# Editing a minibinder against ribosomal protein uL23

The target is bacterial large ribosomal subunit protein uL23.

Target sequence: MNYYRTIIRRPVVTEKSMRESEELGKYTFEVSPQANKVEIRRAIEALFNVTVTEVNTMRVSGKTRRRSYRHGTGRTAERKKAMVTLAPGQSIDVVEMGG

Starting binder sequence: SPEEEARLFRQFLRYAMENRPEEARRELRFALRLVLRRNPEYQELFGIDLEDYEDEDDDYDEEDFDDEDERFAMWVLRNQYRQWKREHQ

Predicted starting complex, target first:
Amino acid sequence: MNYYRTIIRRPVVTEKSMRESEELGKYTFEVSPQANKVEIRRAIEALFNVTVTEVNTMRVSGKTRRRSYRHGTGRTAERKKAMVTLAPGQSIDVVEMGG
Amino acid sequence: SPEEEARLFRQFLRYAMENRPEEARRELRFALRLVLRRNPEYQELFGIDLEDYEDEDDDYDEEDFDDEDERFAMWVLRNQYRQWKREHQ
Repeated sequence: MNYYRTIIRRPVVTEKSMRESEELGKYTFEVSPQANKVEIRRAIEALFNVTVTEVNTMRVSGKTRRRSYRHGTGRTAERKKAMVTLAPGQSIDVVEMGG
Repeated sequence: SPEEEARLFRQFLRYAMENRPEEARRELRFALRLVLRRNPEYQELFGIDLEDYEDEDDDYDEEDFDDEDERFAMWVLRNQYRQWKREHQ
């Protein structure tokens, strides 16, 4: 089973992410929780024929409850996001998929 | 015109298969194959012979893919085609 098309799940399209893509060339995607930064870079580059200069990942867990001393927390389904910075002059059109 | 867009898309595909790295070609072939197998009428509409793109060893069962997978494949194709058009117009 594969490779780059299974790593990148969908673009994250919000007012913030759209502003970041327009102003900073940074694009946010929901990605496989098992994917690391190298895999994410390679996937975006292969899928969209772009050059990635930076990848930042962030785990998106469910609600974080206030901690008490002695309990675990319940979590919603695990999700992972990646913010990908493209070389200057390059873009990915995310509106059609994310909308 | 629809005929002109189909001709340009075929030019894009030929260019990509001759000029992109193998991993990019593999992803593009998979996206194209997924879309054309789920929408057989597109082969004639775009003038594409799927046999020209089938010899990649991607052993996927078409039944494993749904409408979201197809939208993703279309998204990949449209992004790359539009990028190519901007660079080669």

All structures and outcomes described here are computed predictions, and none has been verified by measurement.

Candidate 1. F72M with R82H may render the binder far less potent in predicted binding than the incumbent, our starting design. Both positions lie in helix 4, where F72 nestles among target R5, I8, L47 and M97, and R82 forms salt bridges with target D93 and E96. The variant cannot be placed reliably on the target. Losing either the aromatic ring or the dependable positive charge could be responsible.

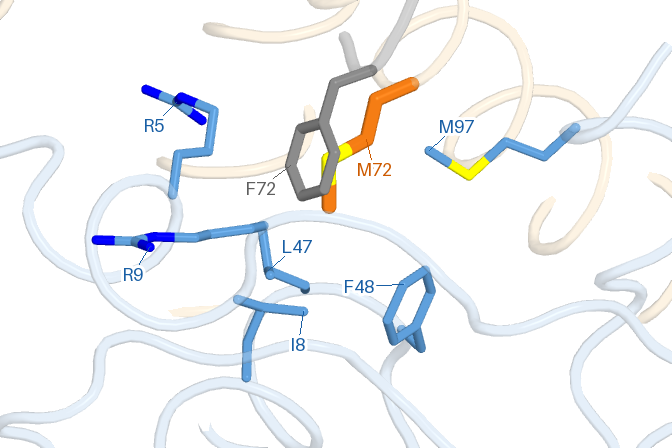
F72M beside target R5, I8, L47 and M97, with the old side chain in gray, the new one in orange and target residues in blue. Throughout, dashed lines are the polar contacts of just the one model drawn; the text goes by what most predictions agree on, which may be fewer bonds.

Candidate 2. The F30M variant is one to drop: it is predicted to bind far worse than the incumbent. F30, in helix 2, rests against target R5, and with methionine no convincing complex emerges. A flat ring may support the arginine better than a flexible chain does, although this contact alone hardly explains so large a loss.

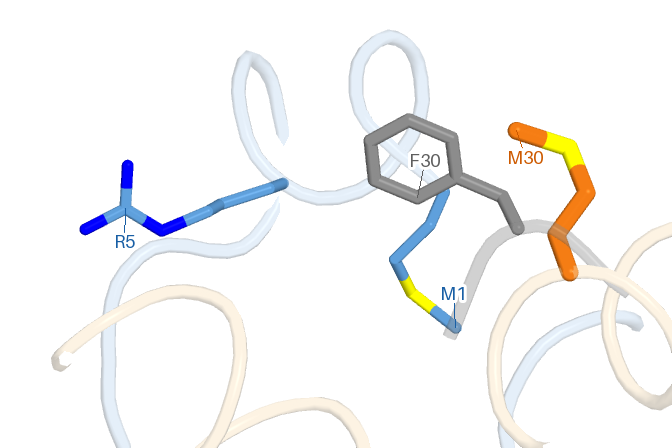
F30M with target M1 and R5.

Candidate 3. It seems that the F72W, Q80I variant binds far less strongly than the incumbent in the model. Its position on the target becomes uncertain. Tryptophan may crowd the site around target I8 and L47, while isoleucine cannot reproduce the hydrogen bond from Q80, in helix 4, to the backbone of target L47. The two effects cannot be separated.

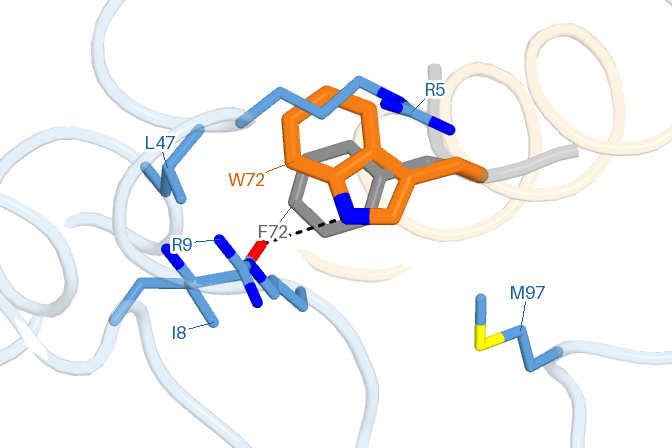
F72W among target R5, I8, L47 and M97.

Candidate 4. With E27M, affinity for the target is expected to fall sharply. From helix 2, E27 hydrogen-bonds to the backbone of target Y4, pairs with target R5, and lies against target Y4 and L47. Methionine has similar reach but no carboxylate, and the variant finds no dependable binding mode, suggesting that the polar end of this side chain matters.

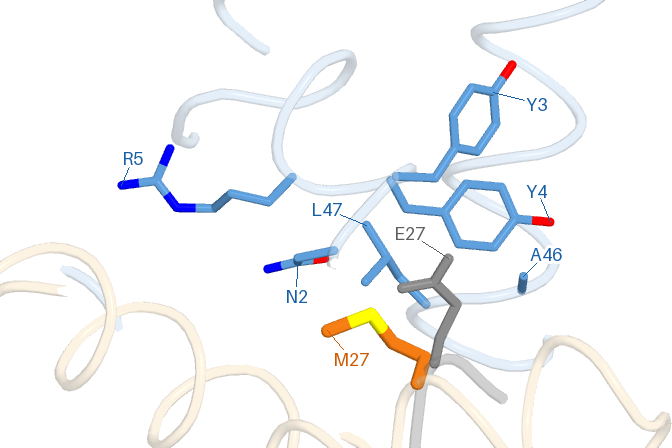
E27M near target Y4, R5 and L47.

Candidate 5. A24Q with F72M may leave the binder far less potent than the incumbent, by prediction. A24, in helix 2, sits against target A46, where a long polar glutamine could be awkward. No reliable complex is available to check that. F72M has now appeared in two poor candidates, which casts suspicion on removing the ring without isolating it as the cause.

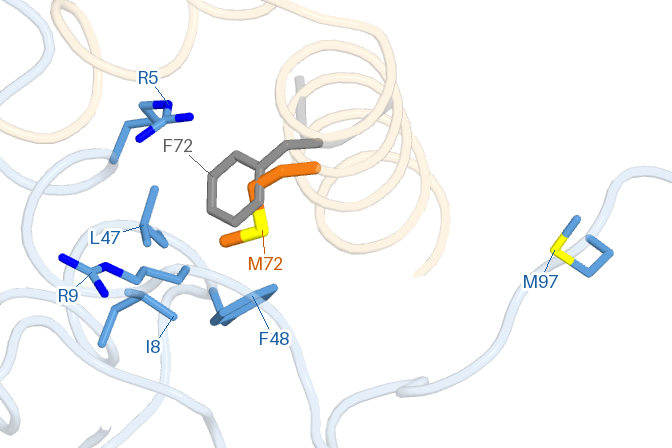
F72M surrounded by target R5, I8, L47, F48 and M97.

Candidate 6. The R20S, W75D variant is a discard, with far worse computed binding. Loop residue R20 merely leans on target N49, whereas W75, in helix 4, fits against target P11, F29, F48, V94 and M97 and hydrogen-bonds to the backbone of target D93. The variant has no trustworthy placement. A carboxylate in that greasy pocket is the likelier culprit, though both edits could contribute.

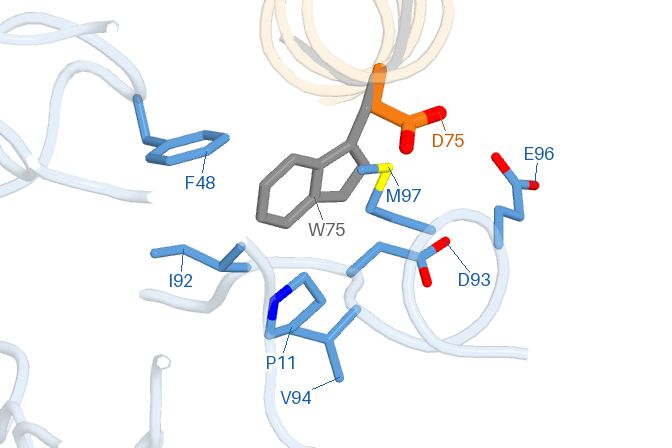
W75D laid onto the incumbent's pose, with target P11, F48, D93, V94 and M97.

Candidate 7. The F30R, Q83R variant appears, in the model, to bind far less strongly than the incumbent. F30R puts a positive charge where the ring met target R5, inviting repulsion. Q83R replaces a helix 4 amide that hydrogen-bonds to both the backbone and side chain of target N49. Either could explain why the bound arrangement is no longer well defined.

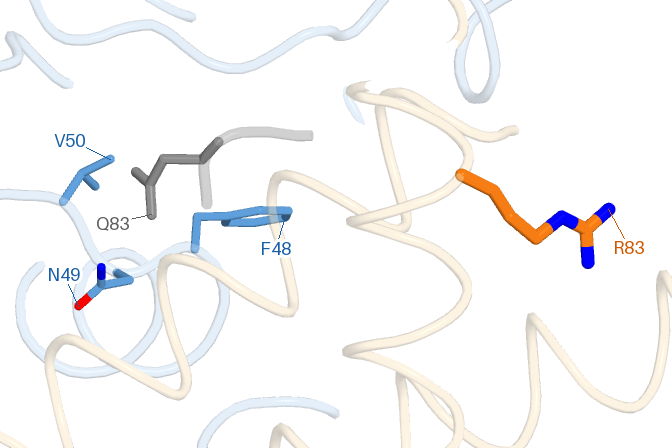
Q83R superimposed on the incumbent's pose, beside target F48, N49 and V50.

Candidate 8. With Q83R alone, predicted affinity drops steeply. Again the binder cannot be positioned with confidence, so this edit is damaging even with F30 intact. Arginine can donate hydrogen bonds, but its extra length and charge probably suit the loop around target N49 poorly.

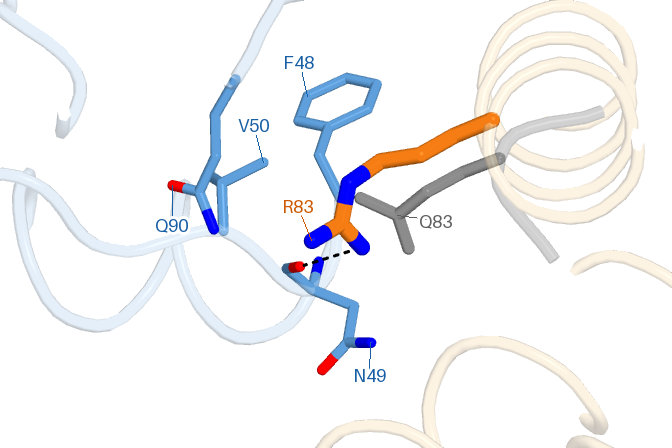
Q83R with target F48, N49, V50 and Q90.

Candidate 9. W75Y may make the binder far less potent than the incumbent in modelled binding. The side chain stays aromatic, yet no credible complex results. Tyrosine presumably cannot both fill the pocket lined by target P11, F29, F48 and M97 and reach the backbone of target D93 as the indole does. Aspartate would fall short on the same grounds.

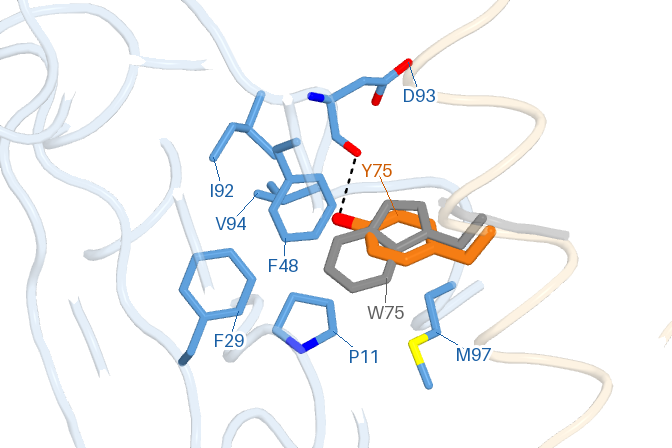
W75Y among target P11, F29, F48, D93 and M97.

Candidate 10. The R20T variant brings no real gain or loss in predicted binding. Threonine touches target N49 just as arginine did. Elsewhere, binder A24 picks up contact with target N49 and binder R86 hydrogen-bonds to target S91, while Q83 loses its hydrogen bonds to target N49. These changes may offset one another, and the starting design remains the incumbent.

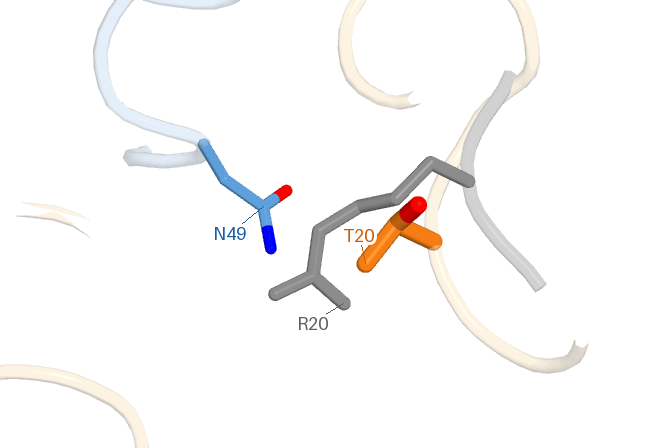
R20T next to target N49.

Candidate 11. It seems from the prediction that the D58E, Q80N variant binds more strongly than the incumbent. Loop position 58 has no persistent target contact before or after. N80 keeps the hydrogen bond to the backbone of target L47 but gives up contact with target F48, and binder Q83 now settles against target N49. The shorter amide may let helix 4 seat better, though neither edit is tested alone. Both are carried forward.

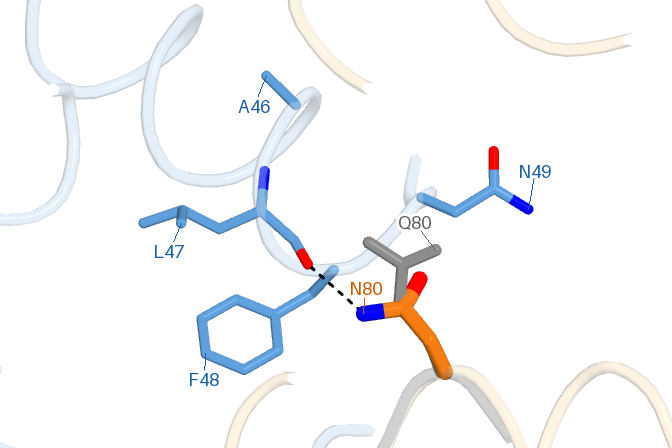
Q80N alongside target A46, L47, F48 and N49.

Candidate 12. With A24V added to this new incumbent, affinity is expected to decrease greatly. Alanine fits against target A46, whereas the valine variant cannot be docked convincingly. A branched side chain may be too bulky for the way helix 2 sits in this particular design. The edit is set aside.

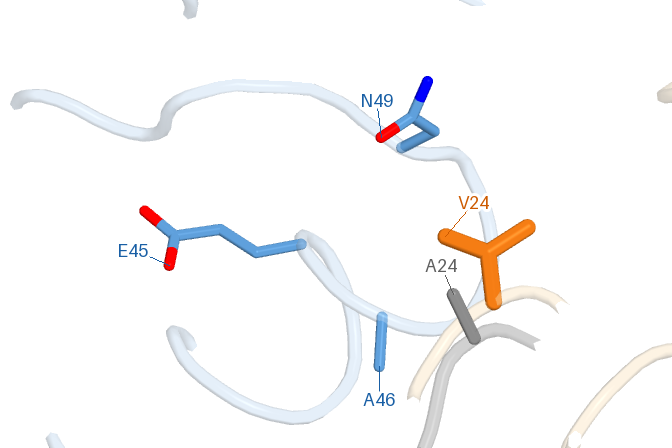
A24V with target E45, A46 and N49.

Candidate 13. A31N may render the binder more potent than the incumbent in computed binding. A31, in helix 2, makes no lasting target contact, and asparagine only grazes target L47. Meanwhile binder E23 gains a salt bridge with target R42, A24 eases away from target A46, and Q83 loses its packing against target N49. The direct contact explains little, so a small shift of the helix is a possible cause. This candidate becomes the incumbent.

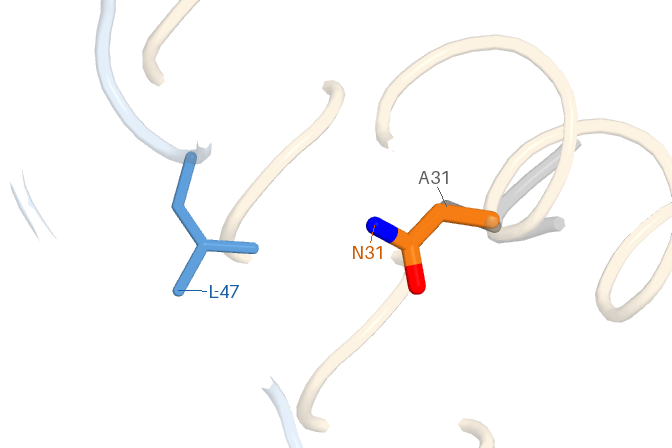
A31N near target L47.

Candidate 14. The D69I variant is one to drop, being predicted to bind far worse. In the incumbent, D69 of helix 4 forms a salt bridge with target R5. Isoleucine cannot pair with that charge, which plausibly explains why the variant lacks a well-defined position on the target.

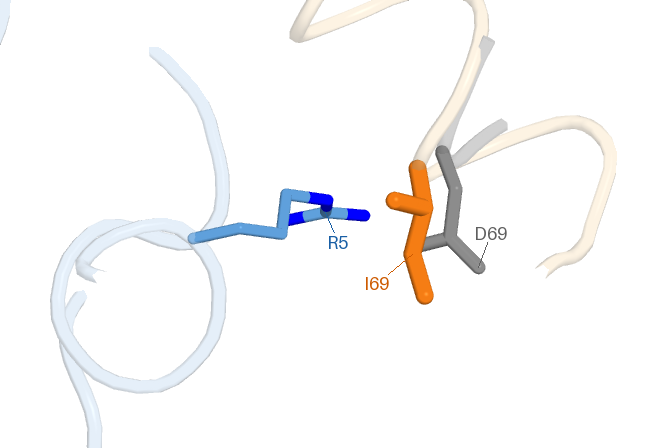
D69I laid onto the incumbent's pose, beside target R5.

Candidate 15. The F30Y, N79W variant seems to bind far less strongly than the incumbent, as modelled. F30 now lies against target M1 and Y3, while N79, in helix 4, tucks against target F48 and D93 and hydrogen-bonds to the latter's backbone. No reliable complex survives the edits. Tryptophan is probably too large for the asparagine's place, but the added hydroxyl at position 30 may also cost something.

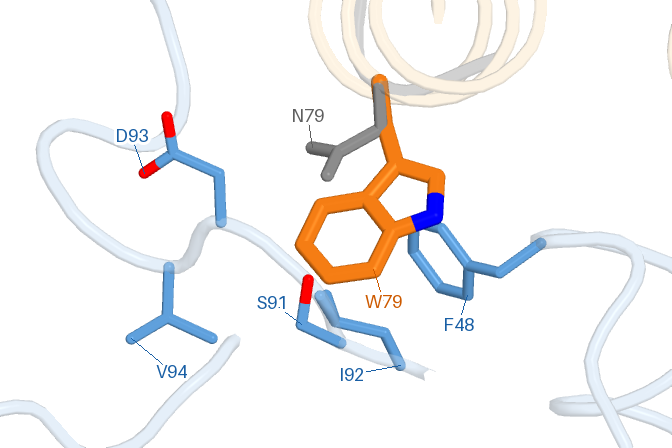
N79W superimposed on the incumbent's pose, with target F48, I92 and D93.

Candidate 16. With A24V made on the incumbent that carries N31, affinity is predicted to increase. Here alanine only brushes target A46, whereas valine sits against both target A46 and N49. Binder E27 gains a hydrogen bond to target N2 and contact with target A46, and Q83 again rests on target N49. Only A31N distinguishes this sequence from candidate 12, so it may have opened the room that valine fills. A24V joins the incumbent.

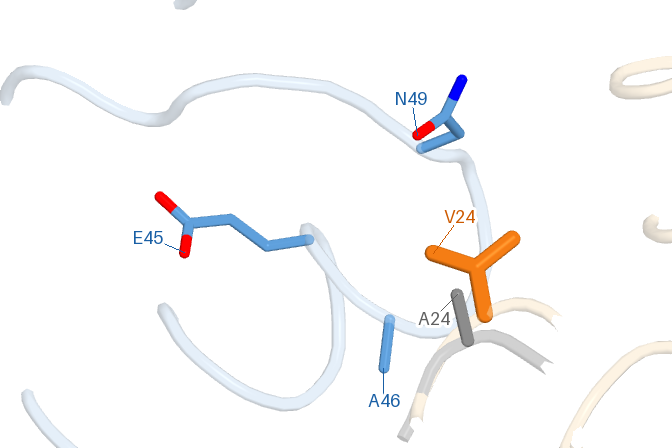
A24V beside target E45, A46 and N49.

Candidate 17. E68D with F72I may leave the binder far less potent than the incumbent, by prediction. E68, in helix 4, forms a salt bridge with target R10 that aspartate may be too short to keep. Isoleucine, though hydrophobic, lacks the flat face that F72 presents to target R5, I8, L47 and M97. The variant's placement is unresolved, and either edit could be at fault.

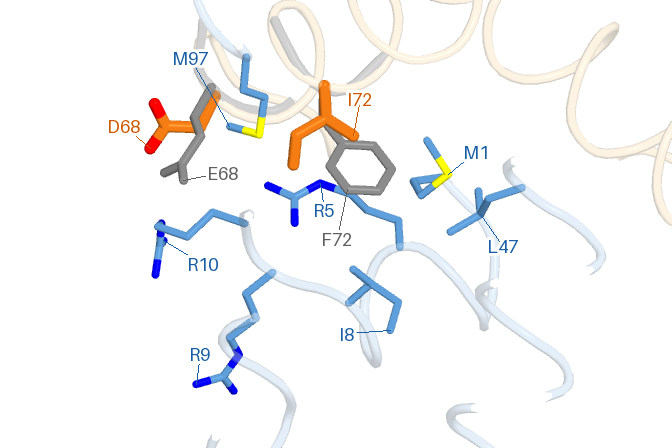
F72I and E68D laid onto the incumbent's pose, with target R5, I8, R10, L47 and M97.

Candidate 18. The E68D, N79V variant is a discard: its computed binding is far worse. D68 loses the salt bridge to target R10 and only skims target R5. V79 still meets target F48 but loses both the contact and the backbone hydrogen bond with target D93. Hydrogen bonds from binder E23, E27 and Q83 to target Y4, N2 and the N49 backbone, respectively, also disappear. New contacts from binder R78 and R82 to target E96 apparently cannot compensate, and the blame cannot be assigned to one edit.

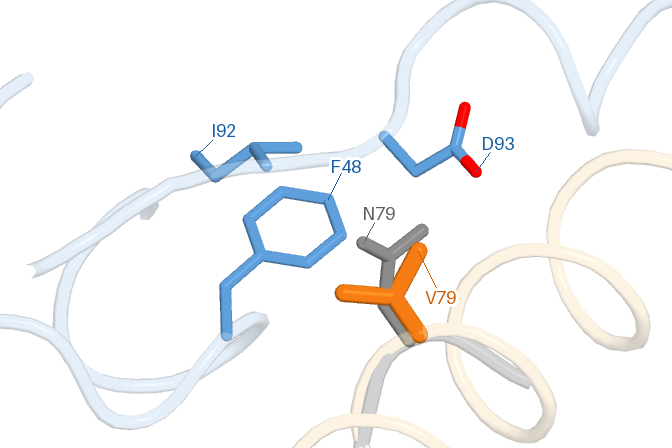
N79V with target F48, I92 and D93.

The best design is candidate 16, which carries A24V, A31N, D58E and Q80N. It is predicted to bind far better than the starting design, and its interface is modelled with confidence.

Final binder sequence: SPEEEARLFRQFLRYAMENRPEEVRRELRFNLRLVLRRNPEYQELFGIDLEDYEDEDEDYDEEDFDDEDERFAMWVLRNNYRQWKREHQ

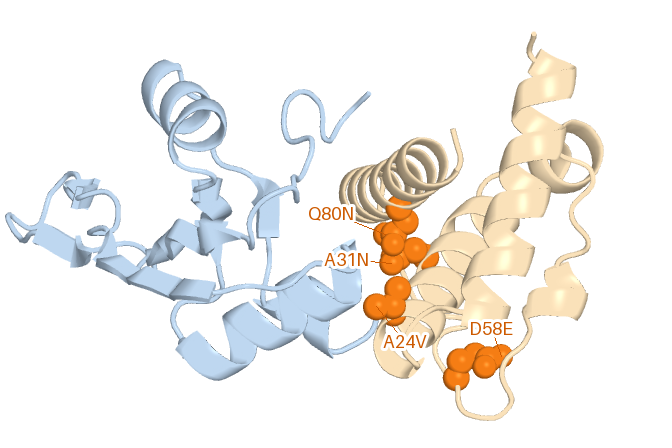
The whole final complex, with the target in pale blue, the binder in pale orange and the side chains that differ from the start as orange spheres.

The predictions favor a binder whose helix 4 lays a closely fitted hydrophobic core on this target. W75 fills the pocket of target P11, F29, F48 and M97 while bonding to the target D93 backbone, and even tyrosine is a poor substitute. V76 covers target L47 and F48. Phenylalanine looks preferable at 72, against target R5, I8, L47 and M97, although every replacement there came with a second edit.

Around that core, the predictions favor neutral amides that engage the target's backbone: N79 to target D93, N80 to target L47, and Q83 to target F48 and N49. Complementary charges complete the rim, with binder E68, D69 and R82 pairing with target R10, R5 and D93, respectively. On helix 2, the preferred residues are glutamate at 27, near the target's N-terminus, phenylalanine at 30, despite its lack of a steady contact in the final complex, and valine at 24 together with asparagine at 31.

Binder loop position 20 tolerates threonine, but most of the interface appears less forgiving. The predictions argue against reshaping the core aromatics, exchanging bonded polar groups for hydrophobic ones, putting arginine at 83, or enlarging position 24 without N31 in place.